# A minibinder at the strand edge and neighboring helix of PhnG

The starting design is an 86-residue minibinder modelled against PhnG, a phosphonate C-P lyase system protein from a Rhodospirillaceae bacterium.

Target: MNNSPFKYPLETKKRQEWLSIISKSPTDLVSKLWASFPNKPTWNHLRSPEIGMVMVRGKAGGGGAGFNIGEMTVTRAAIRLQNGIAGIGYVRGRSKDHAEICAVLDAMLQDNTKYKEAERLVIEPLRKCLNEGNKKKSRKSANTKVEFFTMTRGD

Starting binder: SLEPFSPEEALLAALTIISLLNDDDDDDLDEDKEEMMENPQKYSASSAEEAEEIAERLEREAEEAGEPIIYVIFYFPETNEWIIAR

Folding the sequences together gives this model.
């Protein structure tokens, strides 16, 4: 058995990329790609999916204290595959399934025997959609506007 | 659940959300990640007031070092966890 999950620090940068891609992708698309994934592993929860919040801070300039300017709902999960590799999920919104899928994919992407299939069947399609459809670039209204064009599942 | 959160897991989770808030093109947090992972208790609090105080101190230290940074406060109601990260 090889024990070659990715190692830091280079692997940390790749891990951040796939976590970001999965977390930013629409929940319905992530769920569809996951539902079609063949030969899913089994896993146990290290942390059951749990909803929390993020408080966004800003400064008025001039060296004053920071202050909260907004809140965002987030969901986190952590799992361990049967082979012992752990993964984490941390997504915007309240979707416990999205967070769990993110965690399972994170663990699979760290496993040399599963990496290529997870990348090809899930991460690449997600990356492509993010690159083509969501390159608005500005963060000005991205967090506050729901686009009816792609409204397939919300909350 | 079987295991406590590791500092690495908490850091990676926070960094994922921070990329959603700031900029999704570039993540230059490798040195900061390493420091946070080595010192996780510096980045956790037991109340909102303590979390704000930590964030303000860290922002002040960053300004004094010449590189202003805004820190994000994470709150998980079910566990009453407050985590501060950038």
């Amino acid at each position: 058995m090889n024990n070659s999950p990715f190692k830091y620090p280079l692997e940390t940068k790749k891990r951040q990329e796939w976590l970001s891609i999965i977390s930013k992708s629409p929940t319905d698309l992530v769920s569809k790609l996951w539902a079609s994934f063949p030969n899913k592993p089994t896993w146990n929860h290290l942390r059951s999916p749990e909803i929390g919040m993020v408080m966004v801070r800003g400064k008025a300039g001039g060296g004053g204290a920071g202050f909260n300017i907004g809140e965002m709902t987030v969901t986190r999960a952590a799992i361990r595959l049967q082979n012992g590799i752990a993964g984490i999920g941390y997504v915007r919104g309240r979707s416990k399934d999205h967070a769990e899928i993110c965690a399972v994919l994170d663990a699979m992407l760290q496993d040399n025997t599963k990496y290529k299939e997870a990348e090809r069947l899930v991460i690449e399609p997600l990356r492509k959609c993010l690159n083509e459809g969501n390159k608005k670039k500005s963060r000005k209204s991205a967090n506050t506007k729901v686009e009816f064009f792609t409204m397939t599942r919300g909350d | 659940s079987l295991e406590p959160f590791s500092p690495e897991e908490a850091l990676l989770a926070a960094l994922t959300i921070i990329s959603l808030l700031n900029d999704d093109d570039d993540d230059d947090l490798d040195e900061d990640k390493e420091e946070m992972m080595e010192n996780p208790q510096k980045y956790s609090a037991s109340s909102a007031e303590e979390a704000e105080e930590i964030a303000e101190r860290l922002e002040r230290e960053a300004e004094e070092a010449g590189e202003p940074i805004i820190y994000v406060i994470f709150y998980f109601p079910e566990t009453n966890e407050w985590i501060i990260a950038r």

The binder's second strand pairs with a target strand, joining binder Ile73 and Tyr75 to target Met55 and Met53 through backbone hydrogen bonds. Its first helix lies across the target's sheet and an adjacent helix, while its glutamates reach target Arg47, Arg57 and Arg76. Every structure and every change in binding described here comes from computation, not measurement.

## The first helix and its flanks

What happens with S1D, S19P and K33L? Binder Ser1 has no lasting contact, Ser19 hydrogen-bonds to target Ser20, and binder Lys33 rests against target Gln16. The set is predicted to be harmless, and the start remains the current lead. Binder Pro19 meets target Lys24, binder Leu33 still touches target Gln16, and binder Glu81 gains a salt bridge to target Arg47, perhaps offsetting the lost hydrogen bond.

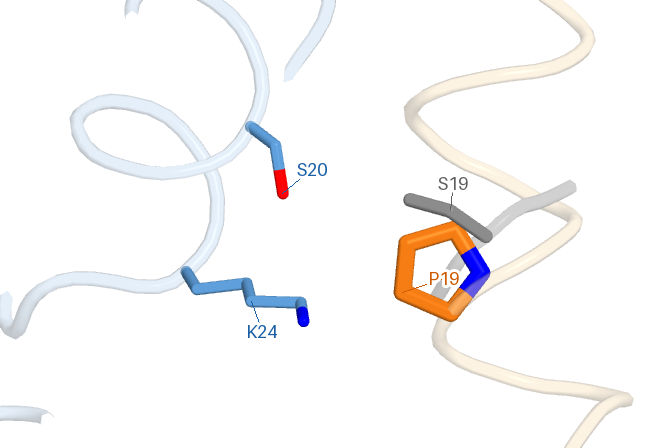
S19P beside target Ser20 and Lys24, with the old side chain gray, the new one orange and target residues blue. The close-ups each come from a single predicted structure, whose polar contacts are dashed; only those that persist from model to model count as bonds in the text.

How do E9D and L21Y fare? Binder Glu9 pairs with target Arg47 and touches Ile88, while binder Leu21 sits against target Met72. This variant is predicted to bind worse and has no reliable pose. Aspartate may be too short for the salt bridge, or tyrosine too large for its site.

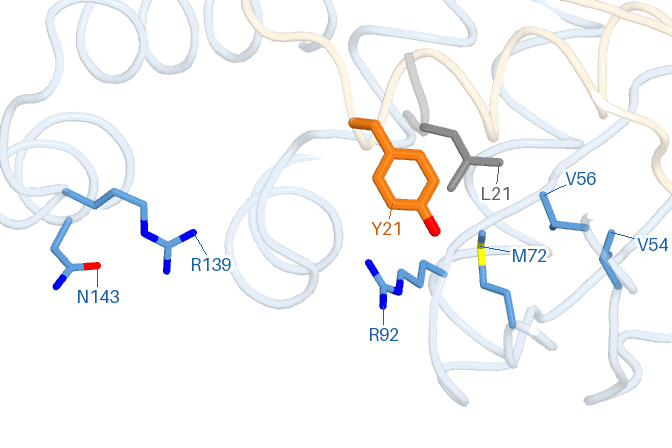
L21Y with target Val54, Val56, Met72 and Arg92.

What about F5R with L12V? Binder Phe5 lies against target Arg47, Arg76 and Ala78, and binder Leu12 against target Arg15 and Ile88. The pair is expected to hurt, and the model cannot place the binder with confidence. An arginine among arginines could be repelled, and valine has less reach than leucine and suits helices less well.

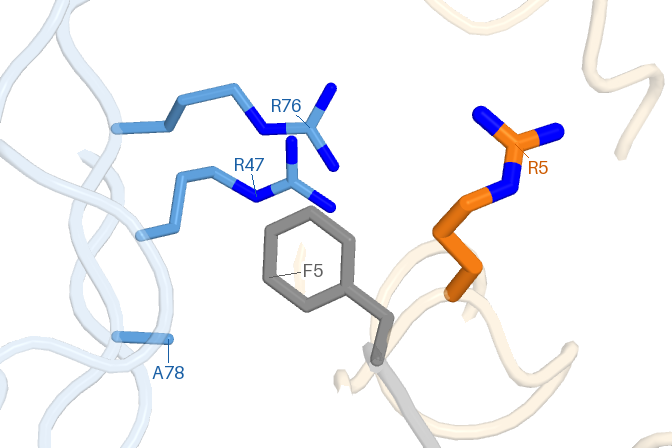
F5R with target Arg47, Arg76 and Ala78.

What do F5L, L15F and E52K do? Besides the contacts of binder Phe5, these involve binder Leu15, which grazes target Gln16, and binder Glu52, which pairs with target Arg57. Predicted binding is about the same, so the lead stays. Binder Leu5 keeps only target Ala78, binder Phe15 still grazes target Gln16, and the salt bridge goes. The pose shifts, however, extending the strand pairing to target Arg57 and Lys59, which may compensate.

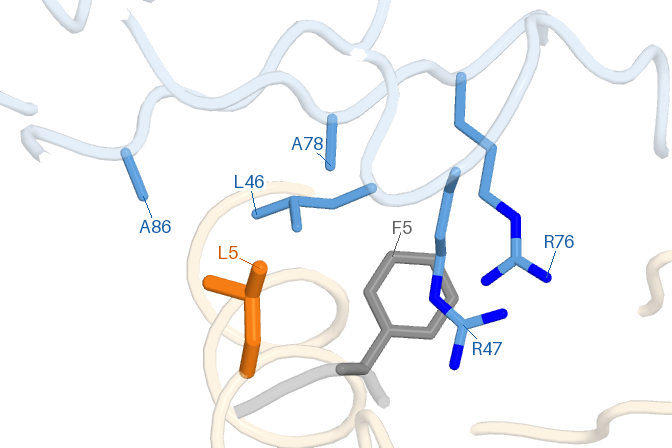
F5L with target Arg47, Arg76 and Ala78.

Where do P7R, A13G and L20I take the design? Binder Pro7 has no steady partner, Ala13 touches target Tyr90, and binder Leu20 touches target Lys24. The variant is predicted to bind better and becomes the current lead. Binder Arg7 finds no partner, Gly13 only brushes target Ile88 and Tyr90, and binder Ile20 stays on target Lys24. These contacts do not explain the gain, and no one substitution can be credited.

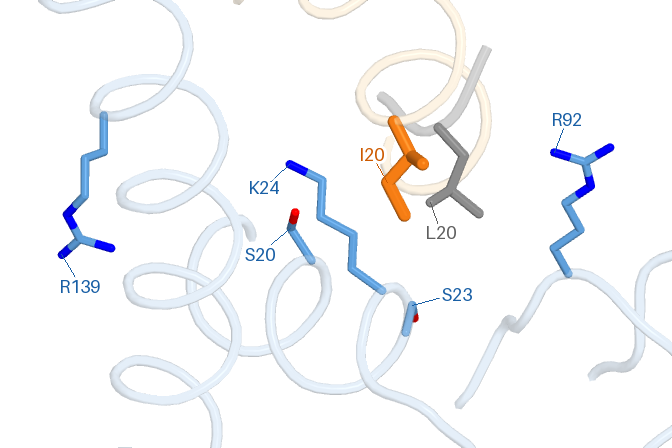
L20I with target Ser20, Ser23, Lys24 and Arg92.

## The second helix and the loops

What comes of K33M and E35R? In the current lead, binder Lys33 just reaches target Gln16, and binder Glu35 has no regular contact. The pair is predicted to bind far more tightly and is carried forward as the new lead. Binder Met33 still only skims target Gln16, and binder Arg35 has no partner. Yet the pose shifts, setting binder Leu15, Ile17 and Ile18 against target Gln16, Val54 and Val56, respectively, while some other contacts lapse. The benefit is probably indirect, through how the first helix sits.

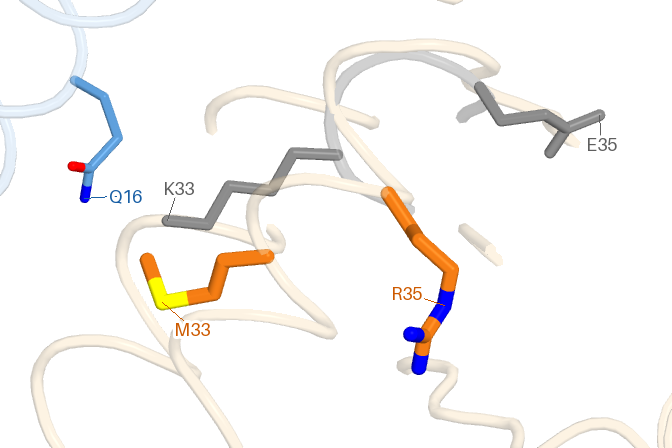
K33M and E35R near target Gln16, with the old binder laid onto the new pose.

How does this lead respond to D26V and P68D? Binder Asp26 has no lasting contact, and Pro68 rests on target Ala60 and Gly61. The result is less likely to bind, by the model. Binder Asp68 adds a hydrogen bond to the backbone of target Gly61, but binder Ser19 loses bonds to target Ser20 and Lys24, and binder Glu34 its salt bridge to target Lys13. Those distant losses may outweigh the local gain.

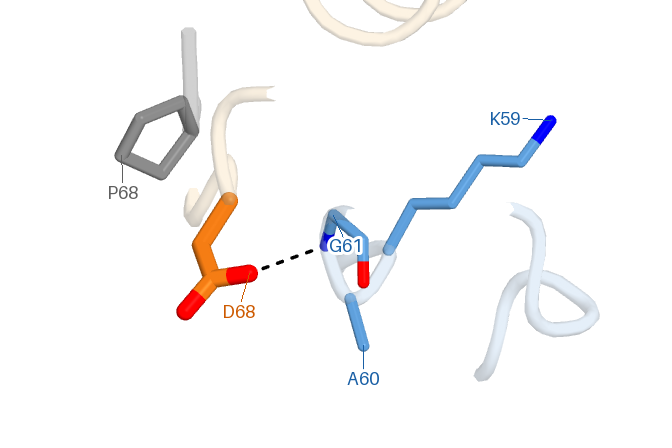
P68D with target Lys59, Ala60 and Gly61.

What follows from E63D, I69L and Y75H? Binder Glu63 pairs with target Lys59, binder Ile69 touches and backbone-bonds to that lysine, and binder Tyr75 backbone-bonds to target Met53. Predicted binding hardly moves, leaving the lead in place. Binder Asp63 keeps the salt bridge and both backbone links survive, plausibly because they need no particular side chain. Binder Glu59 does give up its salt bridge to target Arg57.

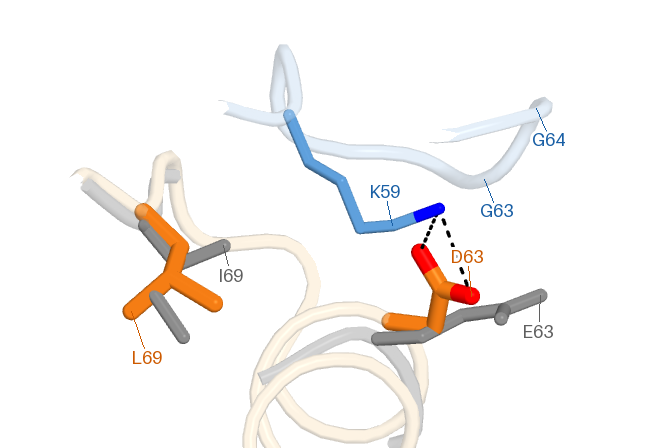
E63D and I69L with target Lys59, Gly63 and Gly64.

## The helix face against the sheet

What is the effect of I20E, L21W and E34L? Binder Ile20 touches target Met72 and Arg92, binder Leu21 nestles among target Val56, Ile69, Gly70 and Met72, and binder Glu34 pairs with target Lys13. The variant is predicted to bind far worse. Binder Glu20 forms a salt bridge with target Arg92, binder Trp21 reaches target Phe148 and Phe149, and binder Leu34 meets target Phe6 and Tyr8. But the pose moves, pulling binder Ile17 off target Met72 and binder Ile18 off target Val56. Added charge and bulk may disrupt this nonpolar patch.

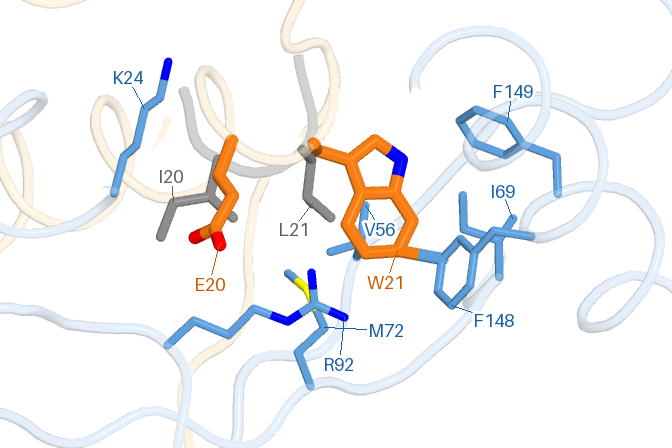
L21W and I20E with target Lys24, Val56, Met72, Arg92, Phe148 and Phe149.

And what of L15Q, T16Y and I20T? Binder Leu15 lies on target Gln16, binder Thr16 skims target Leu19, Ser20, Ser23 and Tyr90, and binder Ile20 covers target Met72 and Arg92. These are expected to hurt greatly. Binder Gln15 keeps its partner and Tyr16 reaches target Ser23, Lys24 and Arg92, but binder Thr20 scarcely meets target Met72. In the shifted pose, binder Ile18 again leaves target Val56. The tyrosine may wedge the helix away, while threonine offers less nonpolar surface.

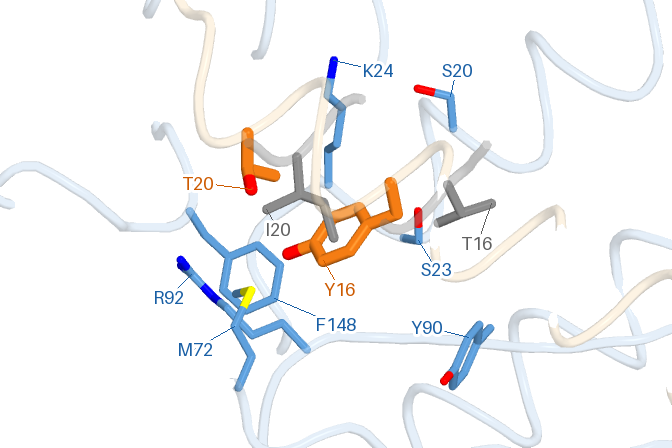
T16Y and I20T with target Ser23, Lys24, Met72 and Arg92.

## The paired strand and nearby loops

What does D27G do alongside Y75H? Binder Asp27 has no steady contact, and Tyr75 backbone-bonds to target Met53. The pair is predicted to bind much more weakly. Binder His75 keeps that bond, yet binder Ser19, Ile20 and Met37 lose contacts with target Lys24, Met72 and Lys13, respectively. Since Y75H appeared earlier in a neutral set, glycine loosening the second helix is a possible cause, though unproven.

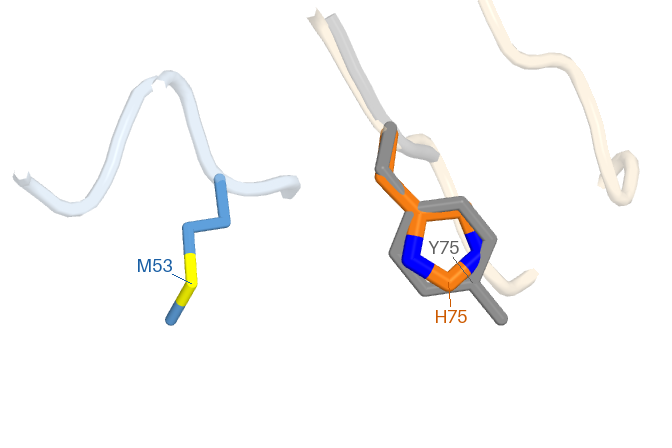
Y75H beside target Met53.

How do P68D and Y75H behave together? Binder Pro68 sits on target Ala60 and Gly61, and binder Tyr75 pairs with target Met53. This combination is predicted to be very harmful. Binder His75 holds its backbone bond and Asp68 bonds to target Gly61, but the links from binder Ser19 to the target Lys24 backbone and from binder Glu34 to target Lys13 vanish again. Both P68D variants fare poorly, suggesting that proline's rigidity matters, while the effect of histidine may depend on its companions.

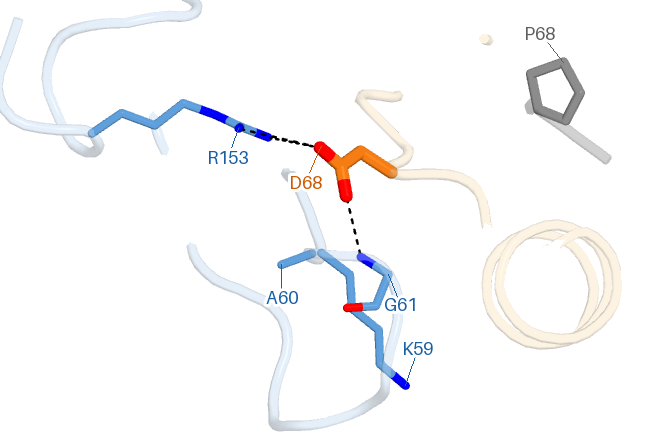
P68D with target Lys59, Ala60 and Gly61, with the old binder laid onto the new pose.

What about S19L, E67Q and I73F? Binder Ser19 hydrogen-bonds to target Ser20 and Lys24, binder Glu67 brushes target Gly61, and binder Ile73 backbone-bonds to target Met55. The model makes this variant less likely to bind. Binder Gln67 changes little and Phe73 adds packing on target Met55, while binder Leu19 trades hydrogen bonds for packing on target Gln16 and Ser20. Those bonds may matter more here than in the starting pose, where a set containing proline at this position was tolerated.

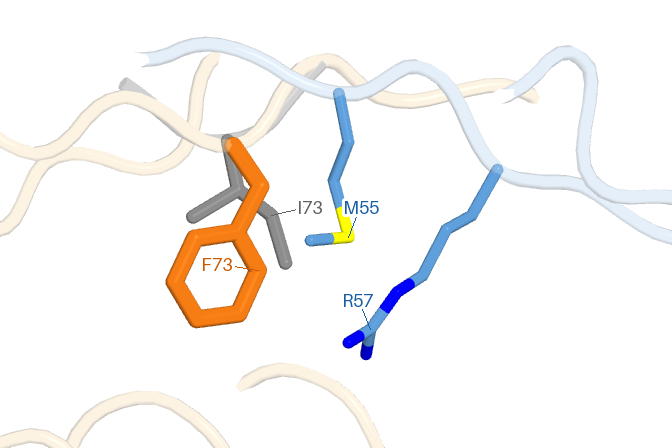
I73F with target Met55 and Arg57.

## Around the rim of the interface

How do E9F, M37L and E59I turn out? Binder Glu9 pairs with target Arg47 and hydrogen-bonds to Tyr90, binder Met37 touches target Thr12 and Lys13, and binder Glu59 pairs with target Arg57. Predicted binding is far worse. The pose shifts, binder Phe9 merely rests on target Ala78 and Ile88, and binder Leu37 and Ile59 have no stable partners. Removing acids that face arginines is a plausible cause, although the Arg57 bridge was lost earlier without evident cost.

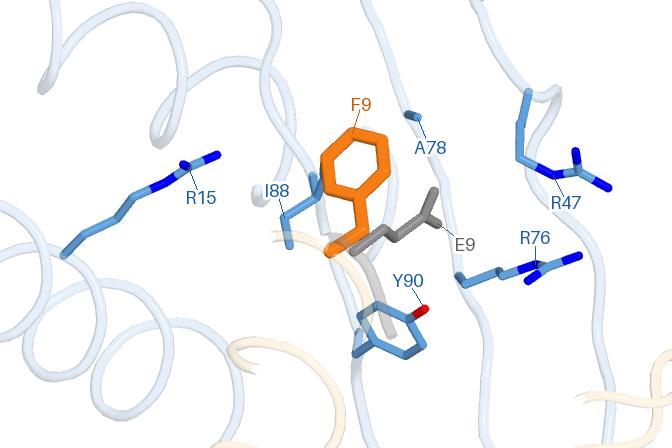
E9F with target Arg47, Ala78, Ile88 and Tyr90.

What happens with L12Y, D25G and I69L? Binder Leu12 touches target Arg15, Gln16, Leu19 and Ile88, binder Asp25 has no fixed partner, and binder Ile69 pairs with target Lys59. The set is predicted to be harmless, without displacing the lead. Binder Tyr12 keeps the leucine's partners and adds target Thr12, while binder Leu69 retains the backbone bond. Gains near target Lys7 and Tyr8 may balance losses elsewhere, including binder Ile20's contact with target Met72.

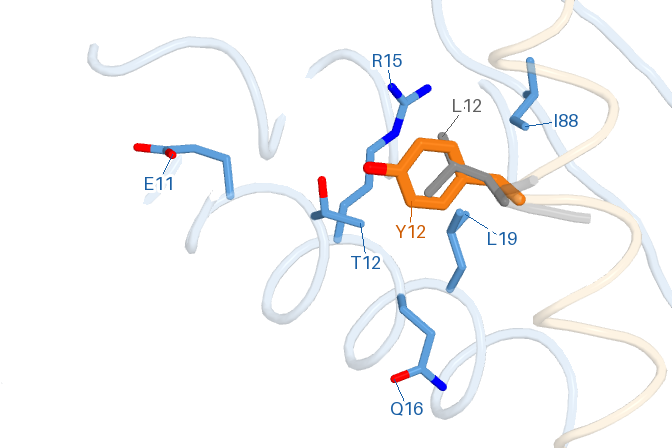
L12Y with target Thr12, Arg15, Gln16, Leu19 and Ile88.

What do F5Y and I70M bring? Binder Phe5 now lies on target Tyr90, and binder Ile70 on target Val56 and Ile69. The variant is predicted to bind far more weakly. Binder Tyr5 moves to target Arg47 and Ala78, and both Met70 and Ile18 of the binder lose target Val56. Methionine may support that cluster less well than a branched, strand-favoring isoleucine, though the tyrosine could also be responsible.

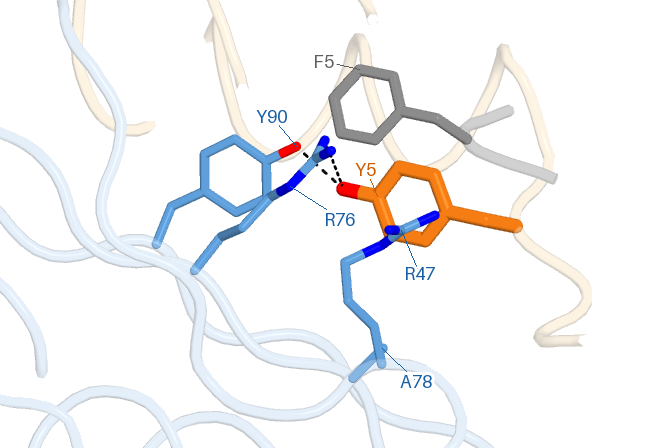
F5Y with target Arg47, Arg76, Ala78 and Tyr90.

What results from E9Q, I20Q and P68F? Binder Glu9 engages target Arg47, Ile88 and Tyr90, binder Ile20 covers target Met72 and Arg92, and binder Pro68 meets target Ala60 and Gly61. The set is expected to hurt severely, and no dependable pose emerges. It removes a charge, a nonpolar contact and a loop restraint at once, so their shares cannot be separated.

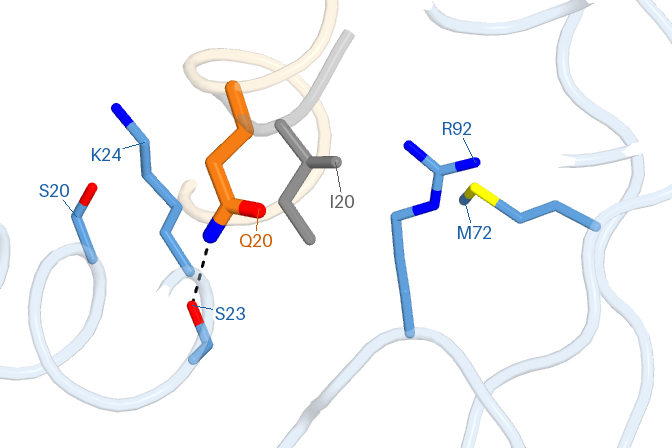
I20Q with target Lys24, Met72 and Arg92.

## What the target asks of a binder

The best design overall carries P7R, A13G, L20I, K33M and E35R. It is predicted to bind far better than the start, with a confidently modelled interface.

Final binder: SLEPFSREEALLGALTIISILNDDDDDDLDEDMERMMENPQKYSASSAEEAEEIAERLEREAEEAGEPIIYVIFYFPETNEWIIAR

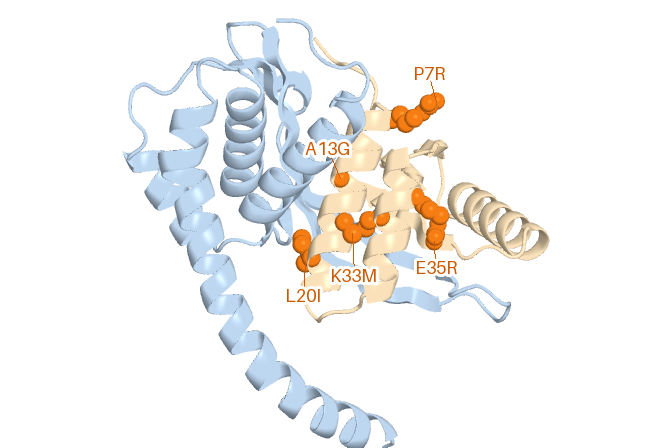
The final complex, with the target pale blue, the binder pale orange and side chains that differ from the start as orange spheres.

The predictions favor a binder strand, Ile69 through Tyr75, paired with the backbone of target Met53, Met55, Arg57 and Lys59. Beside it, they favor aliphatic side chains at binder positions 17, 18, 20, 21 and 70, covering the patch around target Val54, Val56 and Met72. Binder Phe5 and Phe74 rest on target Tyr90, and binder position 12 accommodates leucine or tyrosine.

Around this core, the favored arrangement has binder Glu9 at target Arg47 and Tyr90, binder Ser19 at target Ser20 and Lys24, and binder Glu34 at target Lys13. It keeps proline at binder position 68 and includes Met33 with Arg35, a pair that seems to act indirectly.

The predictions disfavor variants with polar residues at binder position 20, large aromatics at 16 or 21, or replacements for Glu9 or Pro68. Each of these came with other substitutions, so the individual assignments remain inferences. New contacts seem to be worth little when they unseat the first helix from the target's sheet.